Engineer: The site on this target, an SHSP domain-containing protein from Actinomycetes, mixes greasy strand residues with charged side chains and backbone groups that need hydrogen bonds. A binder has to cover the first without leaving the others stranded from water.

The target sequence is MTLMRFDPFRDLDRLTEQAFGRGSRAMPMEAFRRGDEFVVALDVPGVDPADVDVTVEHNVVSVRARRRPLHADDDELVIDERPQGEFSRQLFLGDNLDSAKLSANVDRGVLTITVPVAESSKPRRVEIGRDTAERRTIETGSREPAHA

The starting 70-residue minibinder is MSLKKILKYLKKAEKKAKKYFKKLIKEGEYTEEEVKIALYIADFDYDEENDELIPYYYFPDGEKVIVYIN

The predicted pose of the binder on its target:
Amino acid sequence: MTLMRFDPFRDLDRLTEQAFGRGSRAMPMEAFRRGDEFVVALDVPGVDPADVDVTVEHNVVSVRARRRPLHADDDELVIDERPQGEFSRQLFLGDNLDSAKLSANVDRGVLTITVPVAESSKPRRVEIGRDTAERRTIETGSREPAHA
Amino acid sequence: MSLKKILKYLKKAEKKAKKYFKKLIKEGEYTEEEVKIALYIADFDYDEENDELIPYYYFPDGEKVIVYIN
Repeated sequence: MTLMRFDPFRDLDRLTEQAFGRGSRAMPMEAFRRGDEFVVALDVPGVDPADVDVTVEHNVVSVRARRRPLHADDDELVIDERPQGEFSRQLFLGDNLDSAKLSANVDRGVLTITVPVAESSKPRRVEIGRDTAERRTIETGSREPAHA
Repeated sequence: MSLKKILKYLKKAEKKAKKYFKKLIKEGEYTEEEVKIALYIADFDYDEENDELIPYYYFPDGEKVIVYIN
């Protein structure tokens, strides 16, 4: 009666087409920078957090979410307007984001993905090498300065 | 098209987008900060007629900018 012969990976070609042609409508998105983080929010209403999968390969973020019906097979279904099944979306992250430190959270039907801005994209002051400055630097930082 | 080839294609598109967006800055259409933000993420469509991915970028004014690869 069931189920086990089902292989969700048989539909990869169809899922790929859905991601490129339909993904934005199934999981509407907003994205913004907040300080040193880039935030992407995707609507996944009615999706159990355990049914959300976020993977990152190189700079591509792949999101898969499955919305399950609430009714059981022996319930008497009367109206069936909720879209059910698996939804996916893929996004390409630019070089200025540190995709290795991506984090994700699901709350109140929203998947929030947070990606730090890469350290290499921040300005840095370059220290000029000196032969004789190291002792003063140490002493200044460790002693008494006039402060207490 | 394999994921590896897709990634290579999208990285090429990003490089071309960076060049084009620098032109938009020079023309005064967007600021450097707006371009930096737009380059954080790309979405893409699939062109069935030509069997190719078409990346696009979102700008804070709500515009979508398409970057075609030859």

How do they meet?

Analyst: Every structure and change in binding here is computed, not measured. The binder's first strand, I41 to F44, lies along target R89 to L93. Its first helix covers target V60 and F92, while Y40, on its second helix, sits among target R33, F38, N96 and L97. Each variant is compared with its parent, the best design so far.

Engineer: True or false: E14N/A42R would cost the binder some binding.

Analyst: True, binding is predicted to fall. In the parent, E14 and A42 both touch target F92, and A42 pairs with its backbone. Arginine may be too bulky there, but the variant has no reliable pose to show it.

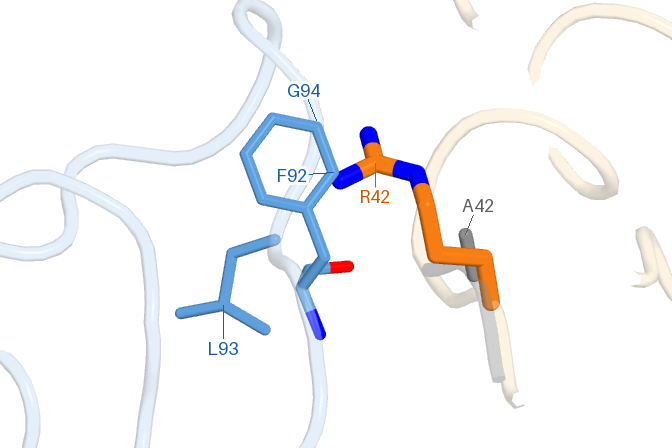
A42R on the parent's pose near target F92, L93 and G94, with the old side chain gray, the new one orange and target residues blue. In every panel, a dashed line is a polar contact in that particular model; a bond that most other predictions lack is treated as absent in the text.

Engineer: Tell me plainly whether Y40I/D43L helps or harms.

Analyst: It harms predicted binding. It removes the ring lying against target R33 and F38, along with the first-strand acid paired with target R89. Either loss could matter, and where the replacements sit is uncertain.

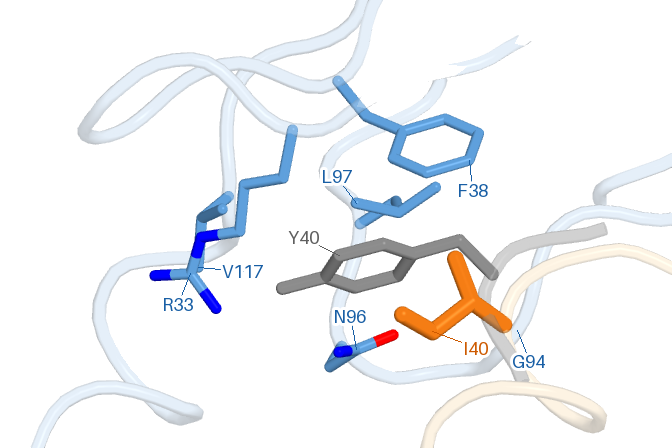
Y40I among target R33, F38, N96 and L97.

Engineer: How would you describe the impact of L10D/E14K?

Analyst: Negligible, by the prediction, so the parent stays. On the first helix, K14 replaces a repulsion from target D95 with a salt bridge and hydrogen-bonds to the target's L93 backbone. D10 still touches target F92 and bonds to target N59. However, binder K11 and A42 leave F92 as I6 reaches it, so gains and losses may cancel.

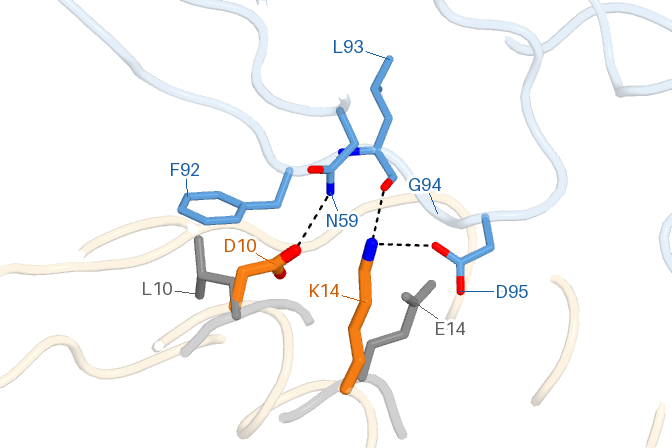
L10D and E14K beside target N59, F92, L93 and D95.

Engineer: Is binding enhanced by E33K/I41G?

Analyst: No, it is predicted to be greatly diminished. The parent's E33, on the second helix, pairs with target R33, and I41 nestles among target F38, L91 and L93. No dependable pose emerges, but lysine would reverse the charge and glycine would leave that hydrophobic patch uncovered.

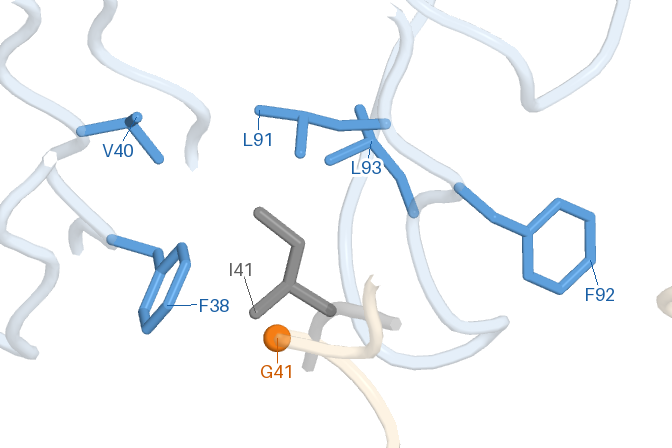
I41G on the parent's pose, with target F38, V40, L91 and L93.

Engineer: True or false: D43E/K64E would cost some binding.

Analyst: False; it gains a great deal of predicted binding and becomes the parent. E43 keeps the aspartate's contacts with target R89 and L91. Position 64, on the third strand and previously without a steady partner, now forms a salt bridge with target R25. The binder shifts, giving up its E33 salt bridge, while F44 reaches target V60 and pairs with the target's Q90 backbone. Acids plausibly suit these arginines, though neither mutation can be credited alone.

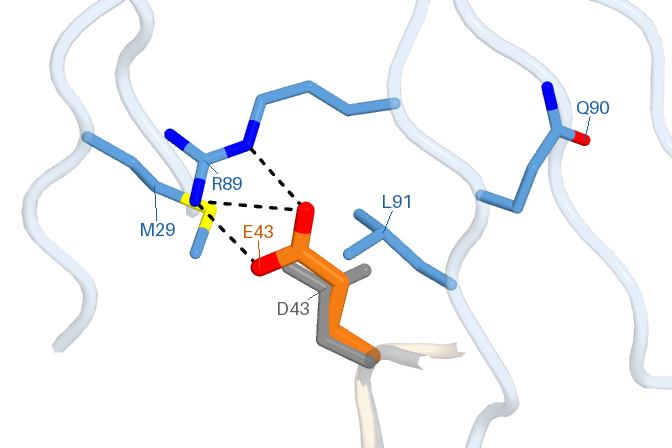
D43E near target M29, R89 and L91, with the old binder laid onto the new pose.

Engineer: Does Y40R/D47Q help or harm?

Analyst: It harms predicted binding badly. R40 keeps the backbone bond to target G94 but loses the tyrosine's contacts with target N96 and L97, and brings a positive charge beside target R33. Position 47, on the first strand, has no lasting contact either way, so Y40R is the likelier cause.

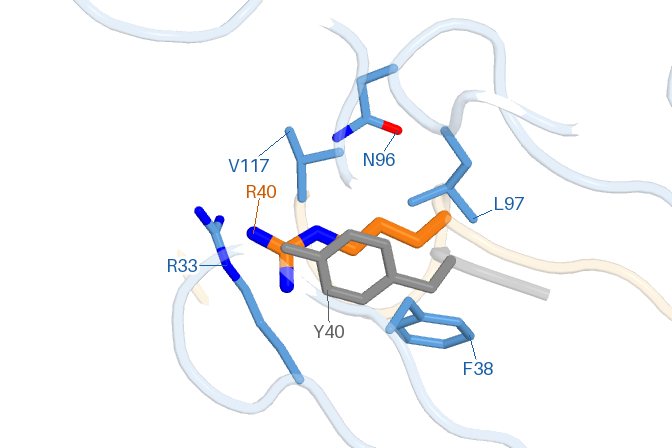
Y40R with target R33, F38, N96 and L97.

Engineer: What impact does E14R/E64I have?

Analyst: A strongly negative one, the prediction says, with no trustworthy pose. E14 lies on target F92 near D95, and E64 supplies the salt bridge to target R25, which isoleucine cannot make. Since an earlier variant tolerates lysine at 14, I suspect the lost acid at 64, though arginine could also fit poorly.

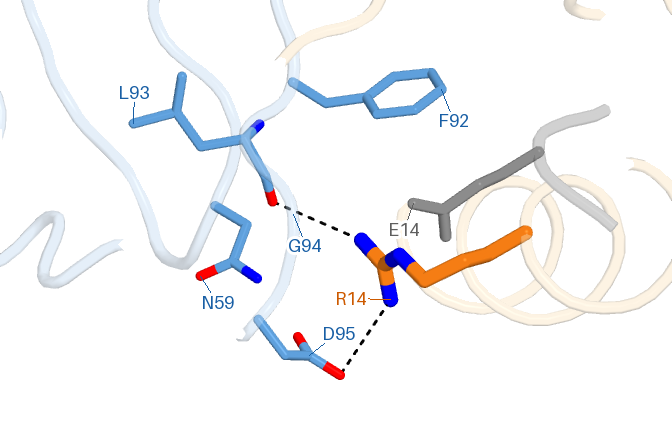
E14R near target N59, F92 and D95.

Engineer: Does Y40W/F44M enhance binding?

Analyst: No, modelled binding is diminished. W40 keeps the tyrosine's packing and adds target V117, but loses the hydrogen bond to target R33. F44 touches target V60, Q90, L91 and F92, whereas M44 keeps only F92 and loses the backbone bond to Q90. A flexible chain may brace this strand less well than a ring.

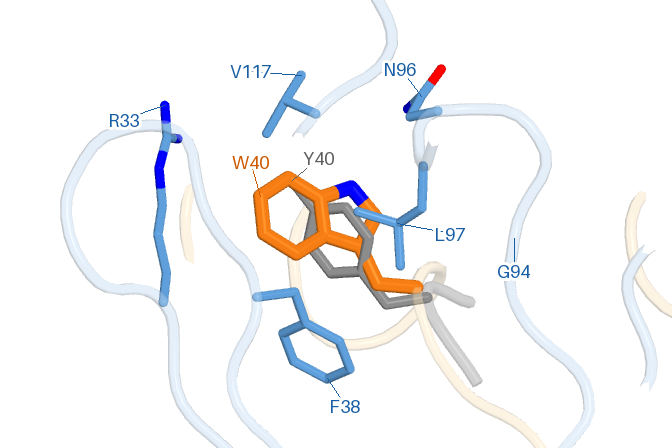
Y40W among target R33, F38, L97 and V117.

Engineer: True or false: E63W/Y68I would weaken binding.

Analyst: True, and the predicted loss is large. Both sit on the third strand, where the parent's Y68 rests on target F9 and E63 has no regular partner. Losing that aromatic contact or adding a bulky tryptophan might be responsible, but the variant cannot be placed with confidence.

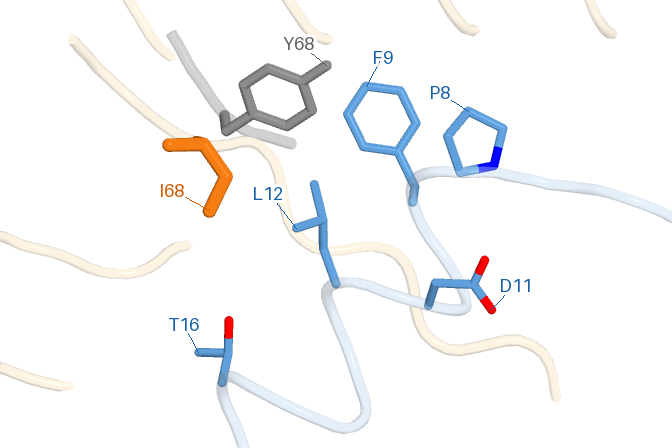
Y68I near target P8, F9 and L12.

Engineer: Plainly, does L10A/D45E help or harm?

Analyst: It harms, according to the prediction. E45, on the first strand, gains a salt bridge to target R22, and the smaller A10 still touches target F92. But the binder moves, so K11 loses target F92 and D95, and I41 loses target L93. A new charge pair apparently need not repay disturbed packing.

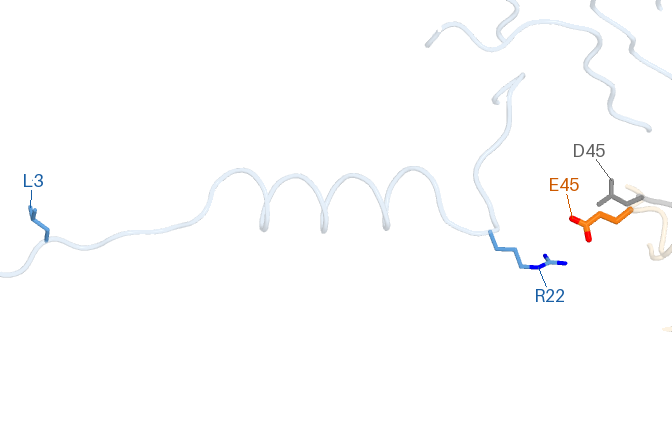
D45E beside target L3 and R22.

Engineer: How would you describe the effect of I41F/Y68I?

Analyst: Very negative for predicted binding, and the pose is unresolved. Phenylalanine may overfill the space I41 occupies among target F38, L91 and L93. Yet Y68I again removes the ring on target F9, so the two effects cannot be separated.

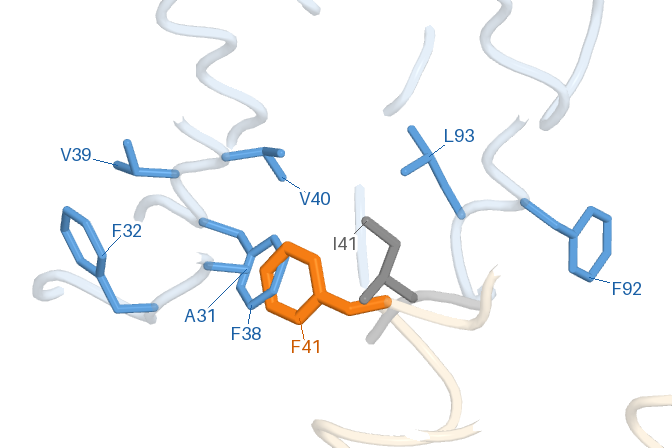
I41F on the parent's pose, with target A31, F38, V40 and L93.

Engineer: Is binding enhanced by L3M/I54V?

Analyst: Yes, predicted binding is enhanced, and this becomes the parent. At the start of the first helix, L3 touches target E57; the longer methionine also reaches target V60 as the pose adjusts. That extra hydrophobic contact may explain the gain. Position 54, on the second strand, makes no steady contact, though an indirect effect is possible.

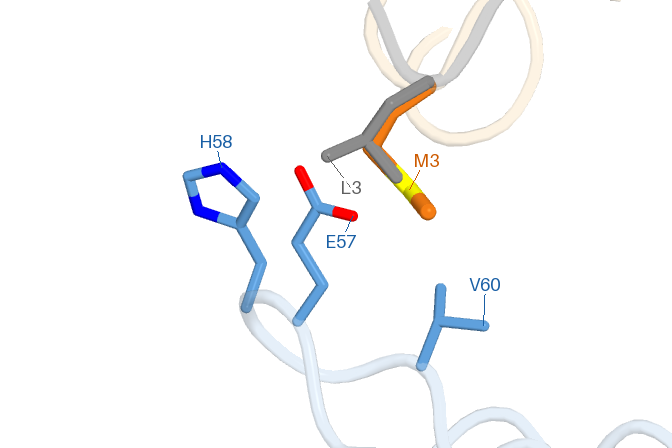
L3M beside target E57, H58 and V60.

Engineer: True or false: I37L/P55A would cost some binding.

Analyst: False; computed binding improves, and both mutations carry forward. Neither old residue holds the target. L37, on the second helix, only grazes target R33, and A55, on the second strand, has no partner, so their own contacts explain little. The binder resettles, with I41 reaching target V40 and Y58 trading target M29 and R89 for a hydrogen bond to target R22.

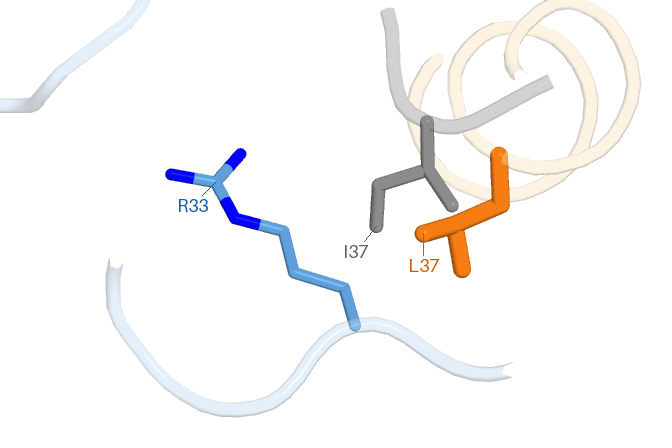
I37L next to target R33.

Engineer: Tell me whether L39I/G62N helps or harms.

Analyst: It harms severely in the prediction, leaving no credible pose. L39, on the second helix, merely brushes target G94, and G62, on the third strand, has no steady contact, so the interface offers no clear explanation. The binder's fold may suffer, since isoleucine suits helices less than leucine and glycine allows unusual backbone angles.

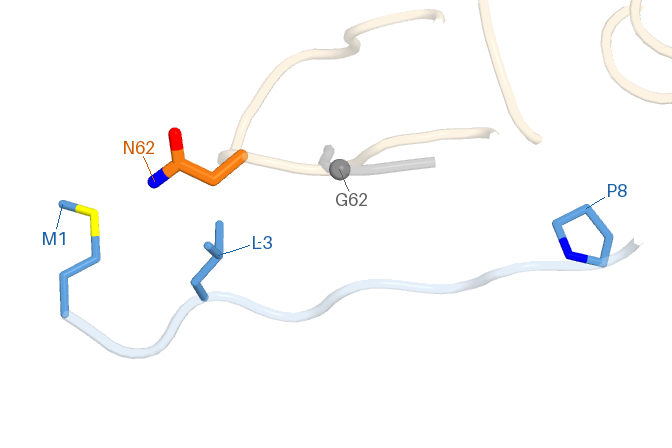
G62N near target M1, L3 and P8.

Engineer: What is the impact of E43K/Y68I?

Analyst: Sharply negative, as modelled. E43 pairs with target R89 and lies against target R22 and L91, so lysine would face positive charges. Y68 has no steady contact in this parent, which points toward the charge reversal. Still, the pose is uncertain, and Y68I also appears in the earlier large losses with E63W and I41F.

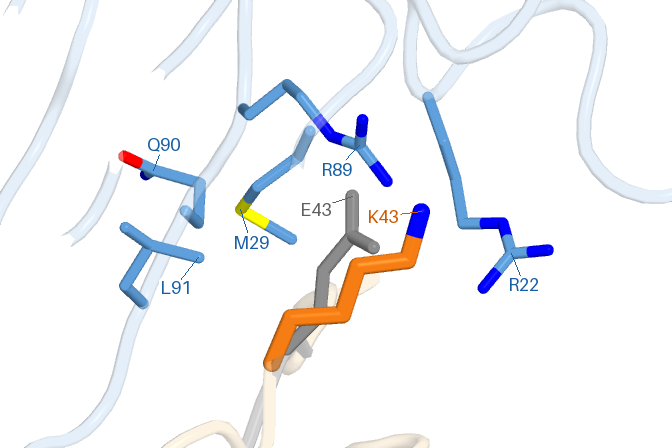
E43K on the parent's pose, with target R22, R89 and L91.

Engineer: Does K16R/Y40R enhance binding?

Analyst: No, expected binding is much diminished, with no settled pose. The parent's K16, on the first helix, bonds to the backbone of target M1, and Y40 both packs against and hydrogen-bonds to target R33. K16R preserves charge, whereas Y40R would again put arginine beside arginine, making it the stronger suspect.

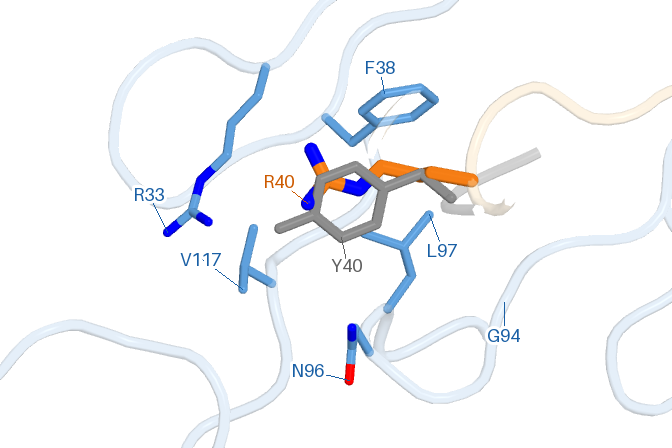
Y40R on the parent's pose, among target R33, F38, N96 and L97.

Engineer: True or false: L7E/I41G would lose binding.

Analyst: True, a great deal of predicted binding is lost. L7, on the first helix, covers target H58 and V60, while I41 contacts target F38, V40, L91 and L93. The variant's placement is unclear, but it puts a charge at one hydrophobic contact and deletes the side chain at another. Both variants containing I41G fare very poorly, though neither isolates it.

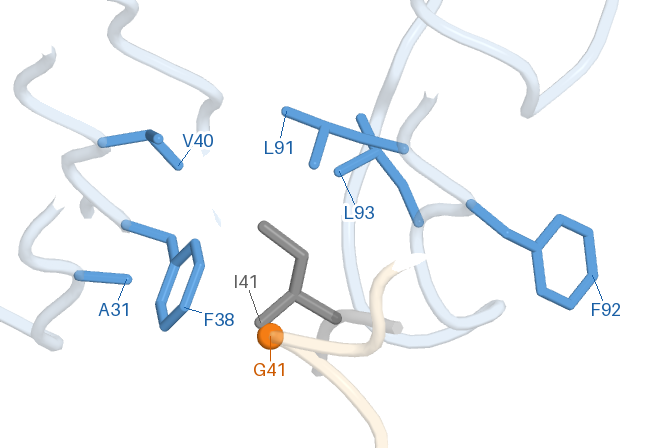
I41G on the parent's pose, facing target F38, V40, L91 and L93.

Engineer: Does F44L/Y56R help or harm?

Analyst: It harms modelled binding. L44 keeps its packing and backbone bond with target Q90 but loses target V60, L91 and F92. On the second strand, Y56 leans on target R22, while R56 makes no lasting contact, perhaps through repulsion. As with methionine, a nonaromatic residue at 44 covers less of the target.

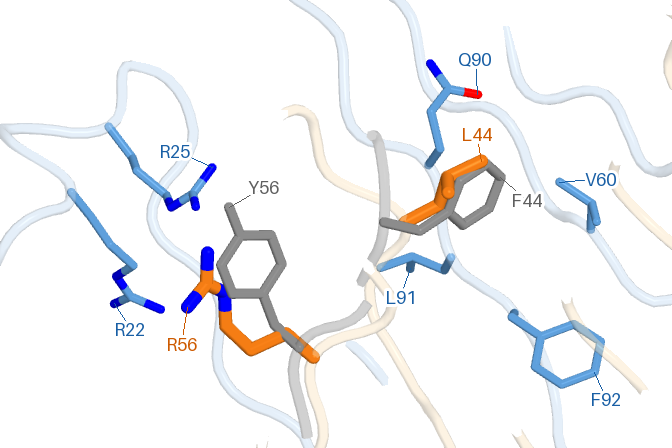
F44L and Y56R with target R22, V60, Q90, L91 and F92.

Engineer: How would you describe the impact of L24D/Y68T?

Analyst: Most likely negligible, going by the prediction, and the parent is kept. Neither position 24, on the first helix, nor position 68 holds the target before or after. Tyrosine at 68 therefore seems dispensable in this parent, which cautions against blaming the Y68I results simply on the missing ring.

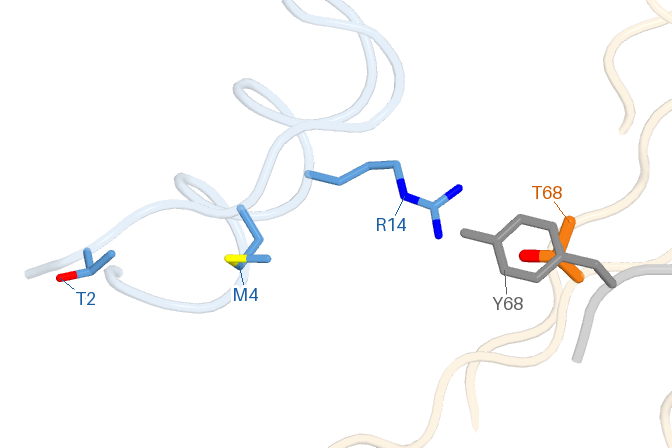
Y68T near target T2, M4 and R14.

Engineer: Which design comes out best overall?

Analyst: The one carrying L3M/I37L/D43E/I54V/P55A/K64E. It is predicted to bind far better than the start, with a confidently modelled interface.

Its sequence is MSMKKILKYLKKAEKKAKKYFKKLIKEGEYTEEEVKLALYIAEFDYDEENDELVAYYYFPDGEEVIVYIN

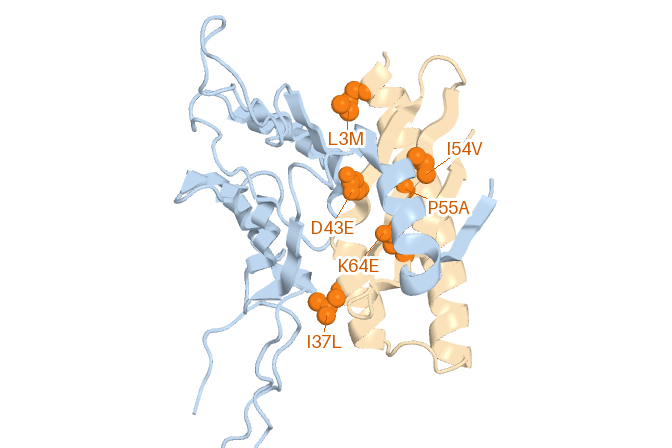
The final complex, with the target pale blue, the binder pale orange and the side chains that differ from the start as orange spheres.

Engineer: What does this target want from a binder?

Analyst: The predictions favor an interface built on binder positions 40 to 44, with backbone bonds to target G94, F92 and Q90. They favor tyrosine at 40, for packing and a hydrogen bond to target R33; isoleucine at 41, against the hydrophobic patch around target F38; a small residue at 42; glutamate at 43, facing target R89; and phenylalanine at 44, spanning target V60 and F92.

Around that core, they favor hydrophobic residues at binder positions 3 and 7, tyrosines at 56 and 58 near target R22, and an acid at 64, although its salt bridge to target R25 is not among the final contacts. Positions 10 and 14 can tolerate a paired change of charge.

The mutations come in pairs, so these individual preferences are inferences. With that caution, the predictions argue against positive charge at 40 or 43, bulk at 42, glycine or a large ring at 41, and losing the ring at 44. They also advise care at positions such as 39 and 62, which hardly meet the target but may support the binder's shape.